Mutations in a nanobody directed against a Myxococcota DUF333 domain-containing protein

The nanobody covered a target surface made of nonpolar strand residues, the side of a helix and several loops rich in small residues, with charged side chains at the margins. The target was a DUF333 domain-containing protein from Myxococcota, and the sequence used may represent one domain of it.

Target sequence: MIRWNTLSVAVLIVAGSLLACKKSPKGGEARPAVGSCDMRSGAASGGSSICIDFHKEPNAKVREICSPSSGYILSTTPCNRAGSLGGCASENLTNWYYPSTRHSKPDDVEKECGSGKDLVRP

Starting nanobody (VHH, 121 residues): QVQLVESGGGLVQAGGSLRLSCAASGRTFFLKYMGWFRQAPGKEREFVAVVRFFKGTTDYAHSVKGRFTISRDNAKNTVYLQMNSLKPEDTAVYYCAVERYNFDGPDERYWGQGTQVTVSS

This is the structural model for those sequences.
């Protein structure tokens, strides 16, 4: 039988079970960005909709890949997060995911991040 | 992670044709190219054909140019290798490959399990 000497804390969490049908917003705050690569219109999107924030000056590989010849847009401003389902952050980058065949709801972004990246809110 | 499943291999007489298919699933975004390699018994795996994702440009090994055609169906996430005028020298296991950009490290290459093509004389 579960001891309820911590009932107020456990009841608060468990008592919200019907309220938890709509989960609390997951993920941390978005990190500052010094620029971005918008890949949403590029052919290499593979049915996904993605914009990448840089948290540090982009390296040569990012600059080579993020080019008009790929249909990608390199910018000194962060991704427009309007309509984003969420992001997966690493030390240097955040991938922002937008509605697409592969990602239709925020839980899909959480799965995309896995254990290797931090989920962030748009 | 990208999963690749090849199909269409088999036994065919010299001069015949086969069409290989490779279906991609999983993280099929940030794709750089899709292509085919082959490995005959006792030989190293060798390049056969590639189609690049953005411009759709193709490239072929000299030994197959003019006989093989690579194409892609974006709606099905599938690449095809049409192999015409087959020779016994084309006998090999054919592997589908895809390379994915990785902005946090080395680009990632994924391989299928392979499909056997046997060309009898």
């Amino acid at each position: 039988m579960i001891r309820w000497n911590t009932l107020s804390v456990a009841v608060l969490i468990v008592a919200g079970s019907l309220l938890a049908c709509k989960k609390s917003p997951k993920g941390g705050e978005a990190r500052p960005a010094v620029g971005s690569c918008d890949m949403r219109s590029g052919a290499a999107s593979g049915g996904s909709s993605i914009c990448i924030d840089f948290h540090k000056e982009p390296n040569a590989k990012v600059r080579e890949i993020c080019s008009p010849s790929s249909g990608y847009i390199l910018s000194t401003t962060p991704c427009n997060r309007a309509g984003s389902l969420g992001g997966c952050a690493s030390e240097n980058l955040t991938n922002w995911y937008y509605p697409s065949t592969r990602h239709s709801k925020p839980d899909d972004v959480e799965k995309e991040c896995g254990s290797g990246k931090d989920l962030v809110r748009p | 992670q990208v999963q690749l499943v090849e199909s269409g291999g088999g036994l065919v007489q010299a001069g015949g044709s086969l069409r290989l298919s490779c279906a991609a699933s999983g993280r099929t975004f940030f794709l750089k190219y899709m292509g085919w390699f082959r490995q005959a018994p006792g030989k190293e795996r060798e390049f056969v054909a590639v189609v690049r994702f953005f411009k759709g440009t193709t490239d072929y090994a000299h030994s197959v140019k003019g006989r093989f055609t690579i194409s892609r169906d974006n709606a099905k996430n599938t690449v095809y290798l049409q192999m015409n005028s087959l020779k016994p020298e084309d006998t090999a296991v054919y592997y589908c490959a895809v390379e994915r950009y990785n902005f946090d490290g080395p680009d990632e290459r994924y391989w299928g399990q392979g499909t056997q093509v046997t060309v009898s004389s």

All structures and binding effects reported here were computed, and none was measured. Residues were numbered sequentially along each chain, without an antibody numbering scheme. Each trial was made from, and compared with, the best design up to that point, called the baseline.

In the starting model, the binder's CDR1 lay across target Met39, Ser48, Ile50 and Ile52 and formed polar contacts with Arg102 and Glu112. CDR2 rested against target Ala43, Ala44 and Ser70. CDR3 covered target Met39, Ile52, Ile65 and Leu93 and made polar contacts with Lys61 and Ser90.

Trial 1. Phe30→Leu in CDR1, together with Phe53→Pro in CDR2, was predicted to improve binding. Phe30 had contacted target Met39, Ile50 and Ile52, whereas leucine kept only Met39. Phe53 had rested on target Ala43 and Ala44, and proline had no consistent partner. Elsewhere, binder Thr28 gained a hydrogen bond to the backbone of target Gly46, binder Phe29 reached Met39, and binder Phe103 reached target Phe54. Removing two bulky rings may have let neighboring residues settle closer, although neither mutation was tested alone. Both were carried into the new baseline.

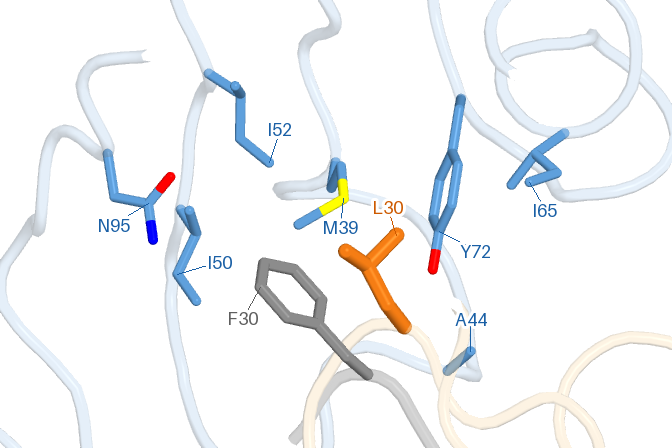
Phe30→Leu near target Met39, Ile50 and Ile52, with the old side chain in gray, the new one in orange and target residues in blue. Here and below, any dashes link polar atoms that lie close in one sampled model; the text follows the consensus of the predictions, so the two can differ.

Trial 2. Leu31→Asp in CDR1 and Asn102→Glu in CDR3 were together computed to be strongly unfavorable. Leu31 had made no stable contact with the target, while Asn102 had formed a backbone hydrogen bond with target Lys61. The variant could not be placed reliably on the target, so there was no evidence that glutamate paired with the nearby lysine. The two added negative charges may have disturbed the loops, but their effects could not be separated. The baseline was retained.

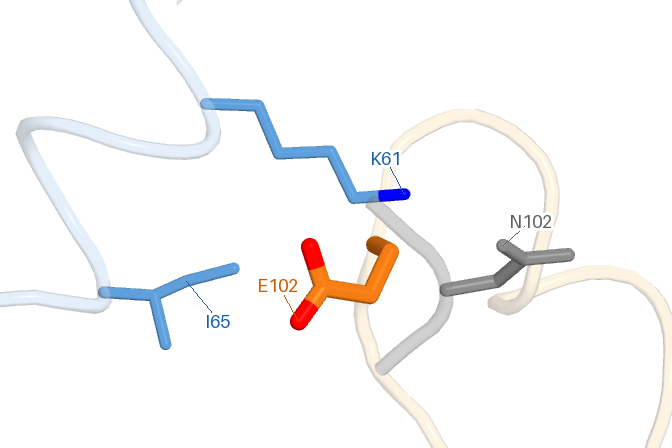
Asn102→Glu near target Lys61 and Ile65, with the variant laid onto the earlier design's pose.

Trial 3. With Arg27→Met in CDR1, predicted affinity fell. Arginine had engaged target Glu112 through both a salt bridge and a hydrogen bond to its backbone. Methionine is also long and flexible, but it has no charge and no side-chain hydrogen-bond donor. The variant's binding position was uncertain, consistent with the arginine having helped to anchor this edge of the interface. Arg27 was kept.

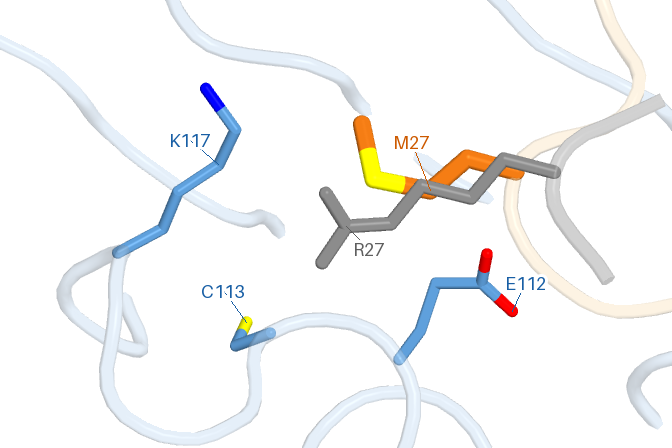
Arg27→Met beside target Glu112, Cys113 and Lys117.

Trial 4. Phe54→Leu in the binder's CDR2 was predicted to be strongly beneficial. The phenylalanine had lain against target Ser70, and leucine kept that contact while adding Tyr72. In CDR3, binder Phe103 also gained a contact with target Cys37. The smaller, branched side chain probably fitted better between the helical serine and the adjacent loop tyrosine, and may have let the binder seat more closely. Leu54 joined the baseline.

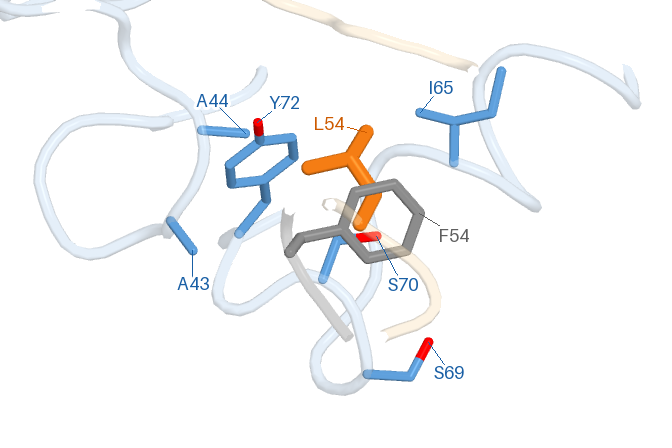
Binder Phe54→Leu near target Ser69, Ser70 and Tyr72.

Trial 5. Combining Leu54→Tyr in CDR2 with Asp104→Ser in CDR3 was predicted to impair binding severely. Leucine had contacted target Ser70 and Tyr72, whereas tyrosine lay along Ser69, Ser70 and Gly71 and no longer met Tyr72. Asp104 had hydrogen-bonded to target Asn92 and rested against Asn92 and Leu93, but the shorter serine held none of these contacts. Binder Phe103 also lost target Cys37 and Phe54. A poorer fit of the ring and the loss of the aspartate's contacts were both plausible causes. Neither mutation was kept.

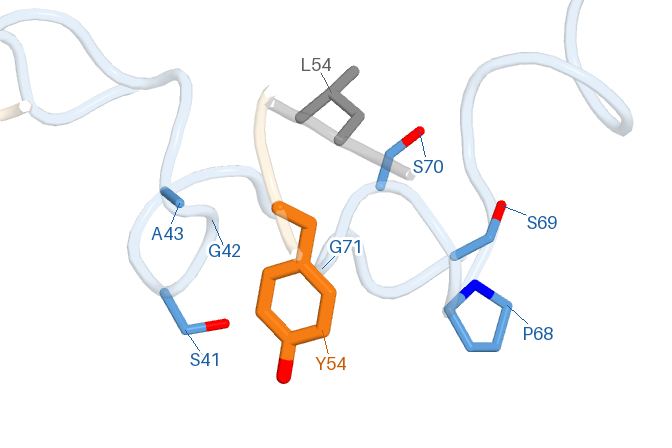
Leu54→Tyr near target Ser69, Ser70 and Gly71, with the old binder laid onto the new pose.

Trial 6. Leu31→Ile in CDR1 was predicted to be neutral. Neither side chain made a lasting contact with the target, so exchanging one nonpolar isomer for the other apparently mattered little to the interface. The baseline kept Leu31.

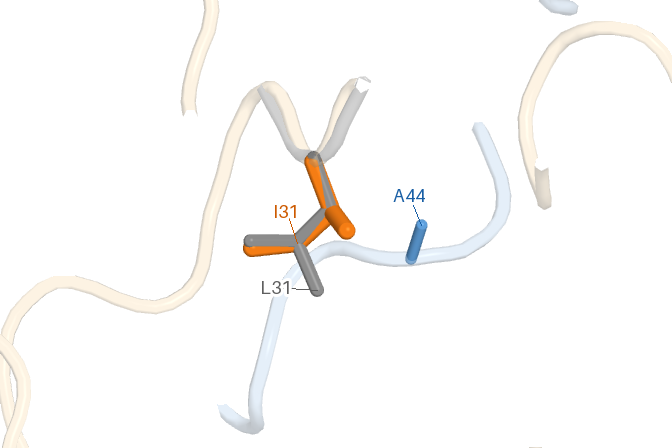
Leu31→Ile shown with target Ala44.

Trial 7. After Phe103→Val in CDR3, predicted affinity fell sharply. The phenylalanine had occupied a nonpolar site formed by target Cys37, Ile52, Phe54, Val62, Ile65 and Leu93, between the strands and the helix. Valine reached only Val62 and Leu93, and the hydrogen bond from binder Thr28 to target Gly46 was also lost. Valine was presumably too short to fill the site, so hydrophobic character alone did not suffice. Phe103 remained in the baseline.

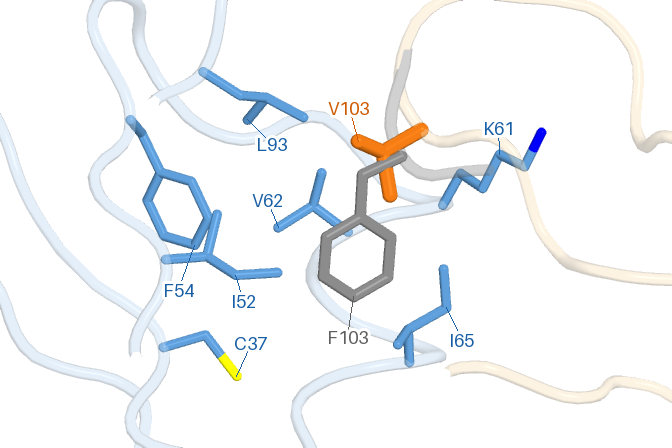
Phe103→Val among target Cys37, Ile52, Phe54, Val62, Ile65 and Leu93.

Trial 8. Gly26→Asp in CDR1 was predicted to be highly deleterious. The glycine backbone had formed a hydrogen bond with target Arg102. Although an aspartate could in principle pair with that arginine, no dependable arrangement of the complex emerged. Glycine can adopt backbone angles that strain other residues, and the start of CDR1 may have needed that freedom. The mutation was discarded.

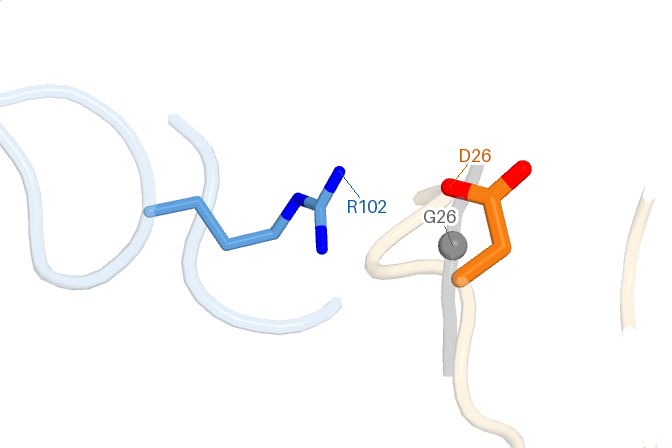
Gly26→Asp beside target Arg102, with the variant laid onto the earlier design's pose.

Trial 9. Pro53→Tyr in CDR2 was computed to be very unfavorable. Proline had no steady partner on the target, and tyrosine only grazed target Ala44 and Ser45. Meanwhile, binder Leu54 lost target Tyr72, and the framework residue Asn77 lost its contact with target Gly46. The large ring, or the removal of proline's backbone constraint, may have shifted CDR2 and cost better contacts than it made. This agreed with trial 1, in which a ring had been removed from the same position. Pro53 was retained.

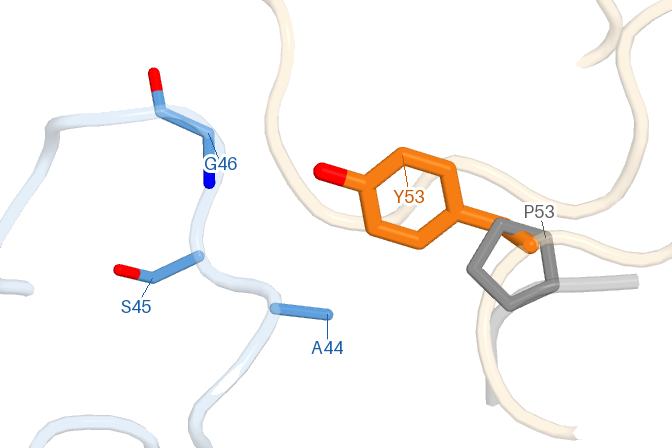
Pro53→Tyr next to target Ala44, Ser45 and Gly46.

Trial 10. Predicted affinity fell steeply when Phe29→Ile in CDR1 was paired with Tyr101→Trp in CDR3. Position 29 contacted target Ile50 both before and after, and position 101 likewise stayed against target Ile65. The losses lay elsewhere: binder Asn77 no longer hydrogen-bonded to the backbone of target Gly46, and binder Phe103 no longer touched target Cys37. The altered side-chain shapes may have shifted the binder slightly, but the contacts did not reveal which mutation was responsible. The baseline was unchanged.

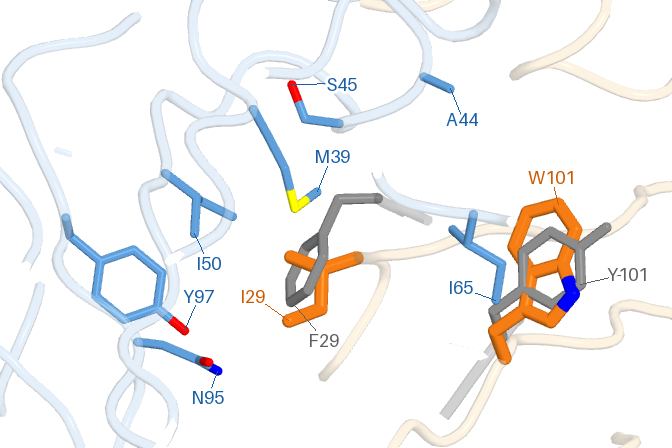
Phe29→Ile and Tyr101→Trp with target Met39, Ile50, Ile65 and Tyr97.

Trial 11. Leu54→Arg in CDR2 with Tyr101→Phe in CDR3 was predicted to impair binding greatly. Arginine stayed against target Ser70 and added a hydrogen bond to it, but gave up leucine's contact with Tyr72. Phenylalanine rested on target Ile65 as tyrosine had. Binder Thr28 lost its hydrogen bond to target Gly46, and binder Phe103 lost target Cys37. A long, charged side chain may have suited the Ser70 and Tyr72 site poorly, though a cost from removing the Tyr101 hydroxyl could not be excluded. Both mutations were dropped.

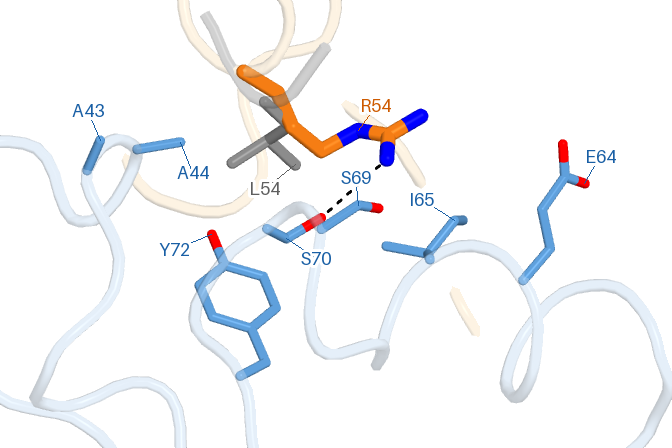
Leu54→Arg near target Ser69, Ser70 and Tyr72.

Trial 12. Phe29→Val in CDR1 and Asp104→Leu in CDR3 were jointly predicted to be strongly deleterious. Phe29 had contacted target Ile50, and Asp104 had lain against target Asn92 and Leu93, with a hydrogen bond to Asn92. The variant's placement was too uncertain for new contacts to be assigned. Valine offers less nonpolar surface than phenylalanine, and a leucine side chain cannot form hydrogen bonds, so either change could have contributed. The baseline stood.

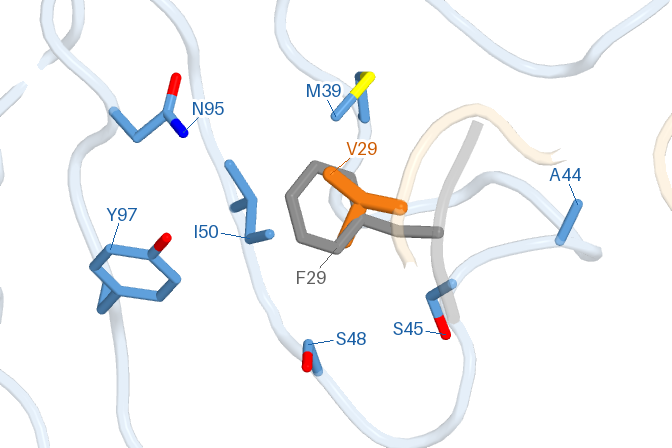
Phe29→Val near target Met39, Ser48, Ile50 and Tyr97.

Trial 13. Phe29→Trp in CDR1 was predicted to be beneficial. In the baseline, phenylalanine had touched only target Ile50, whereas tryptophan spanned Ser48, Ile50 and Tyr97. The broader indole ring probably covered this patch more completely, which would also fit the poor predictions for the paired variants carrying isoleucine or valine here. Binder Arg27 came close to the like-charged target Arg102, but any repulsion was apparently outweighed. Trp29 entered the baseline.

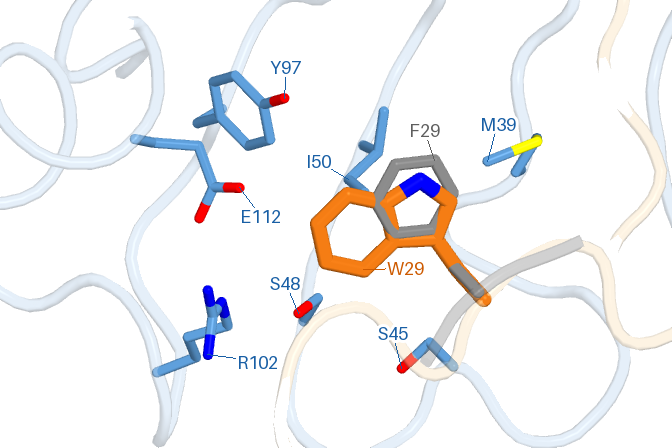
Phe29→Trp near target Ser48, Ile50 and Tyr97.

Trial 14. Phe103→Trp in CDR3 was computed to be strongly unfavorable. Tryptophan kept the phenylalanine's contacts with target Cys37, Ile52, Phe54, Val62 and Ile65 and added Cys66 and Leu93. Binder Trp29 also reached target Arg102. However, binder Asn77 lost its hydrogen bond to target Gly46, and binder Asp104 lost target Leu93. The larger ring may have overfilled the site and displaced its neighbors. Together with trial 7, this suggested a narrow size preference, and Phe103 was kept.

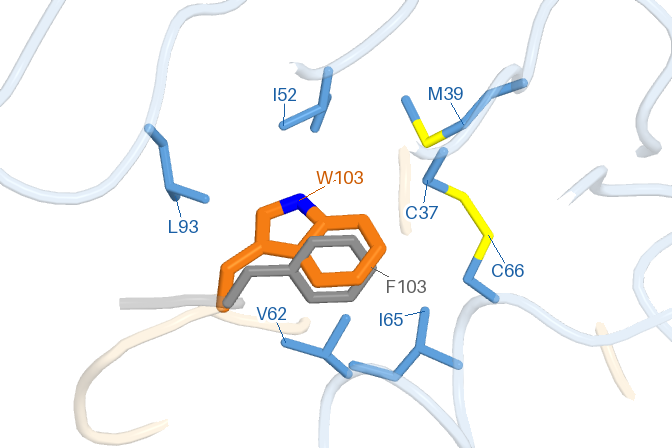
Phe103→Trp among target Cys37, Ile52, Val62, Ile65, Cys66 and Leu93.

Trial 15. Tyr101→Leu in CDR3 was predicted to impair binding. Both side chains lay against target Ile65. Binder Leu30 gained target Tyr72 and binder Phe103 gained target Met39, while binder Leu54 lost target Ser70. These mixed changes did not clearly explain the result, although tyrosine's flat ring and hydroxyl may have suited the helix surface better. Tyr101 was retained.

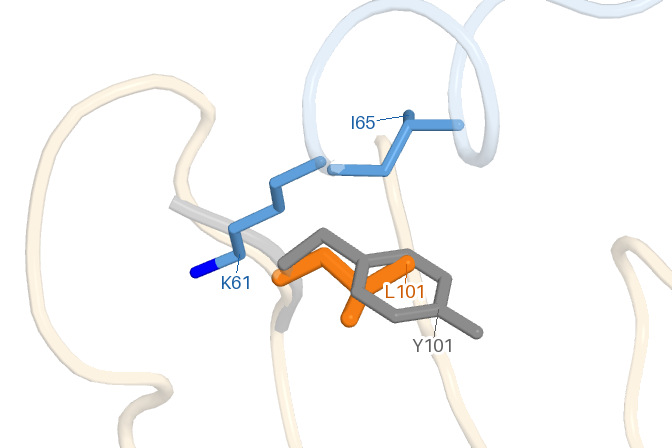
Tyr101→Leu beside target Lys61 and Ile65.

The best design overall was that of trial 13, which carried Phe29→Trp, Phe30→Leu, Phe53→Pro and Phe54→Leu. Its predicted binding was far better than that of the starting nanobody, and its interface was modelled with confidence.

Final sequence: QVQLVESGGGLVQAGGSLRLSCAASGRTWLLKYMGWFRQAPGKEREFVAVVRPLKGTTDYAHSVKGRFTISRDNAKNTVYLQMNSLKPEDTAVYYCAVERYNFDGPDERYWGQGTQVTVSS

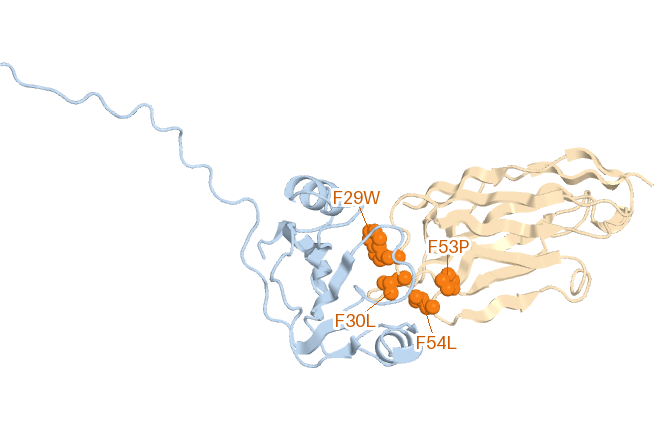
The whole final complex, with the target in pale blue, the binder in pale orange and the side chains that differ from the start as orange spheres.

The predictions favored a binder with three nonpolar anchors, each sized to its site. At binder position 103, phenylalanine suited the site lined by target Cys37, Ile52, Phe54, Val62 and Ile65, where valine appeared too small and tryptophan too large. At position 29, the broad tryptophan ring was preferred over target Ser48, Ile50 and Tyr97. At position 54, a compact leucine was preferred against target Ser70 and Tyr72. Binder Tyr101 on target Ile65 and binder Leu30 on target Met39 completed the nonpolar surface, and Pro53 was favored over tyrosine despite having no stable target contact.

Around these anchors, the predictions favored keeping binder Gly26 beside target Arg102 and the positively charged Arg27 paired with target Glu112. Binder Asp104 hydrogen-bonded to target Asn92, although it was only ever replaced alongside another mutation. Binder Asn102, Gly105 and Asp107 held target Lys61 through backbone hydrogen bonds and a salt bridge, and binder Thr28 and Asn77 bonded to the backbone of target Gly46. The models argued against large rings at binder positions 53 and 54, against adding acidic residues merely because a basic target residue lay nearby, and against gaining contacts at one position while loosening those around it.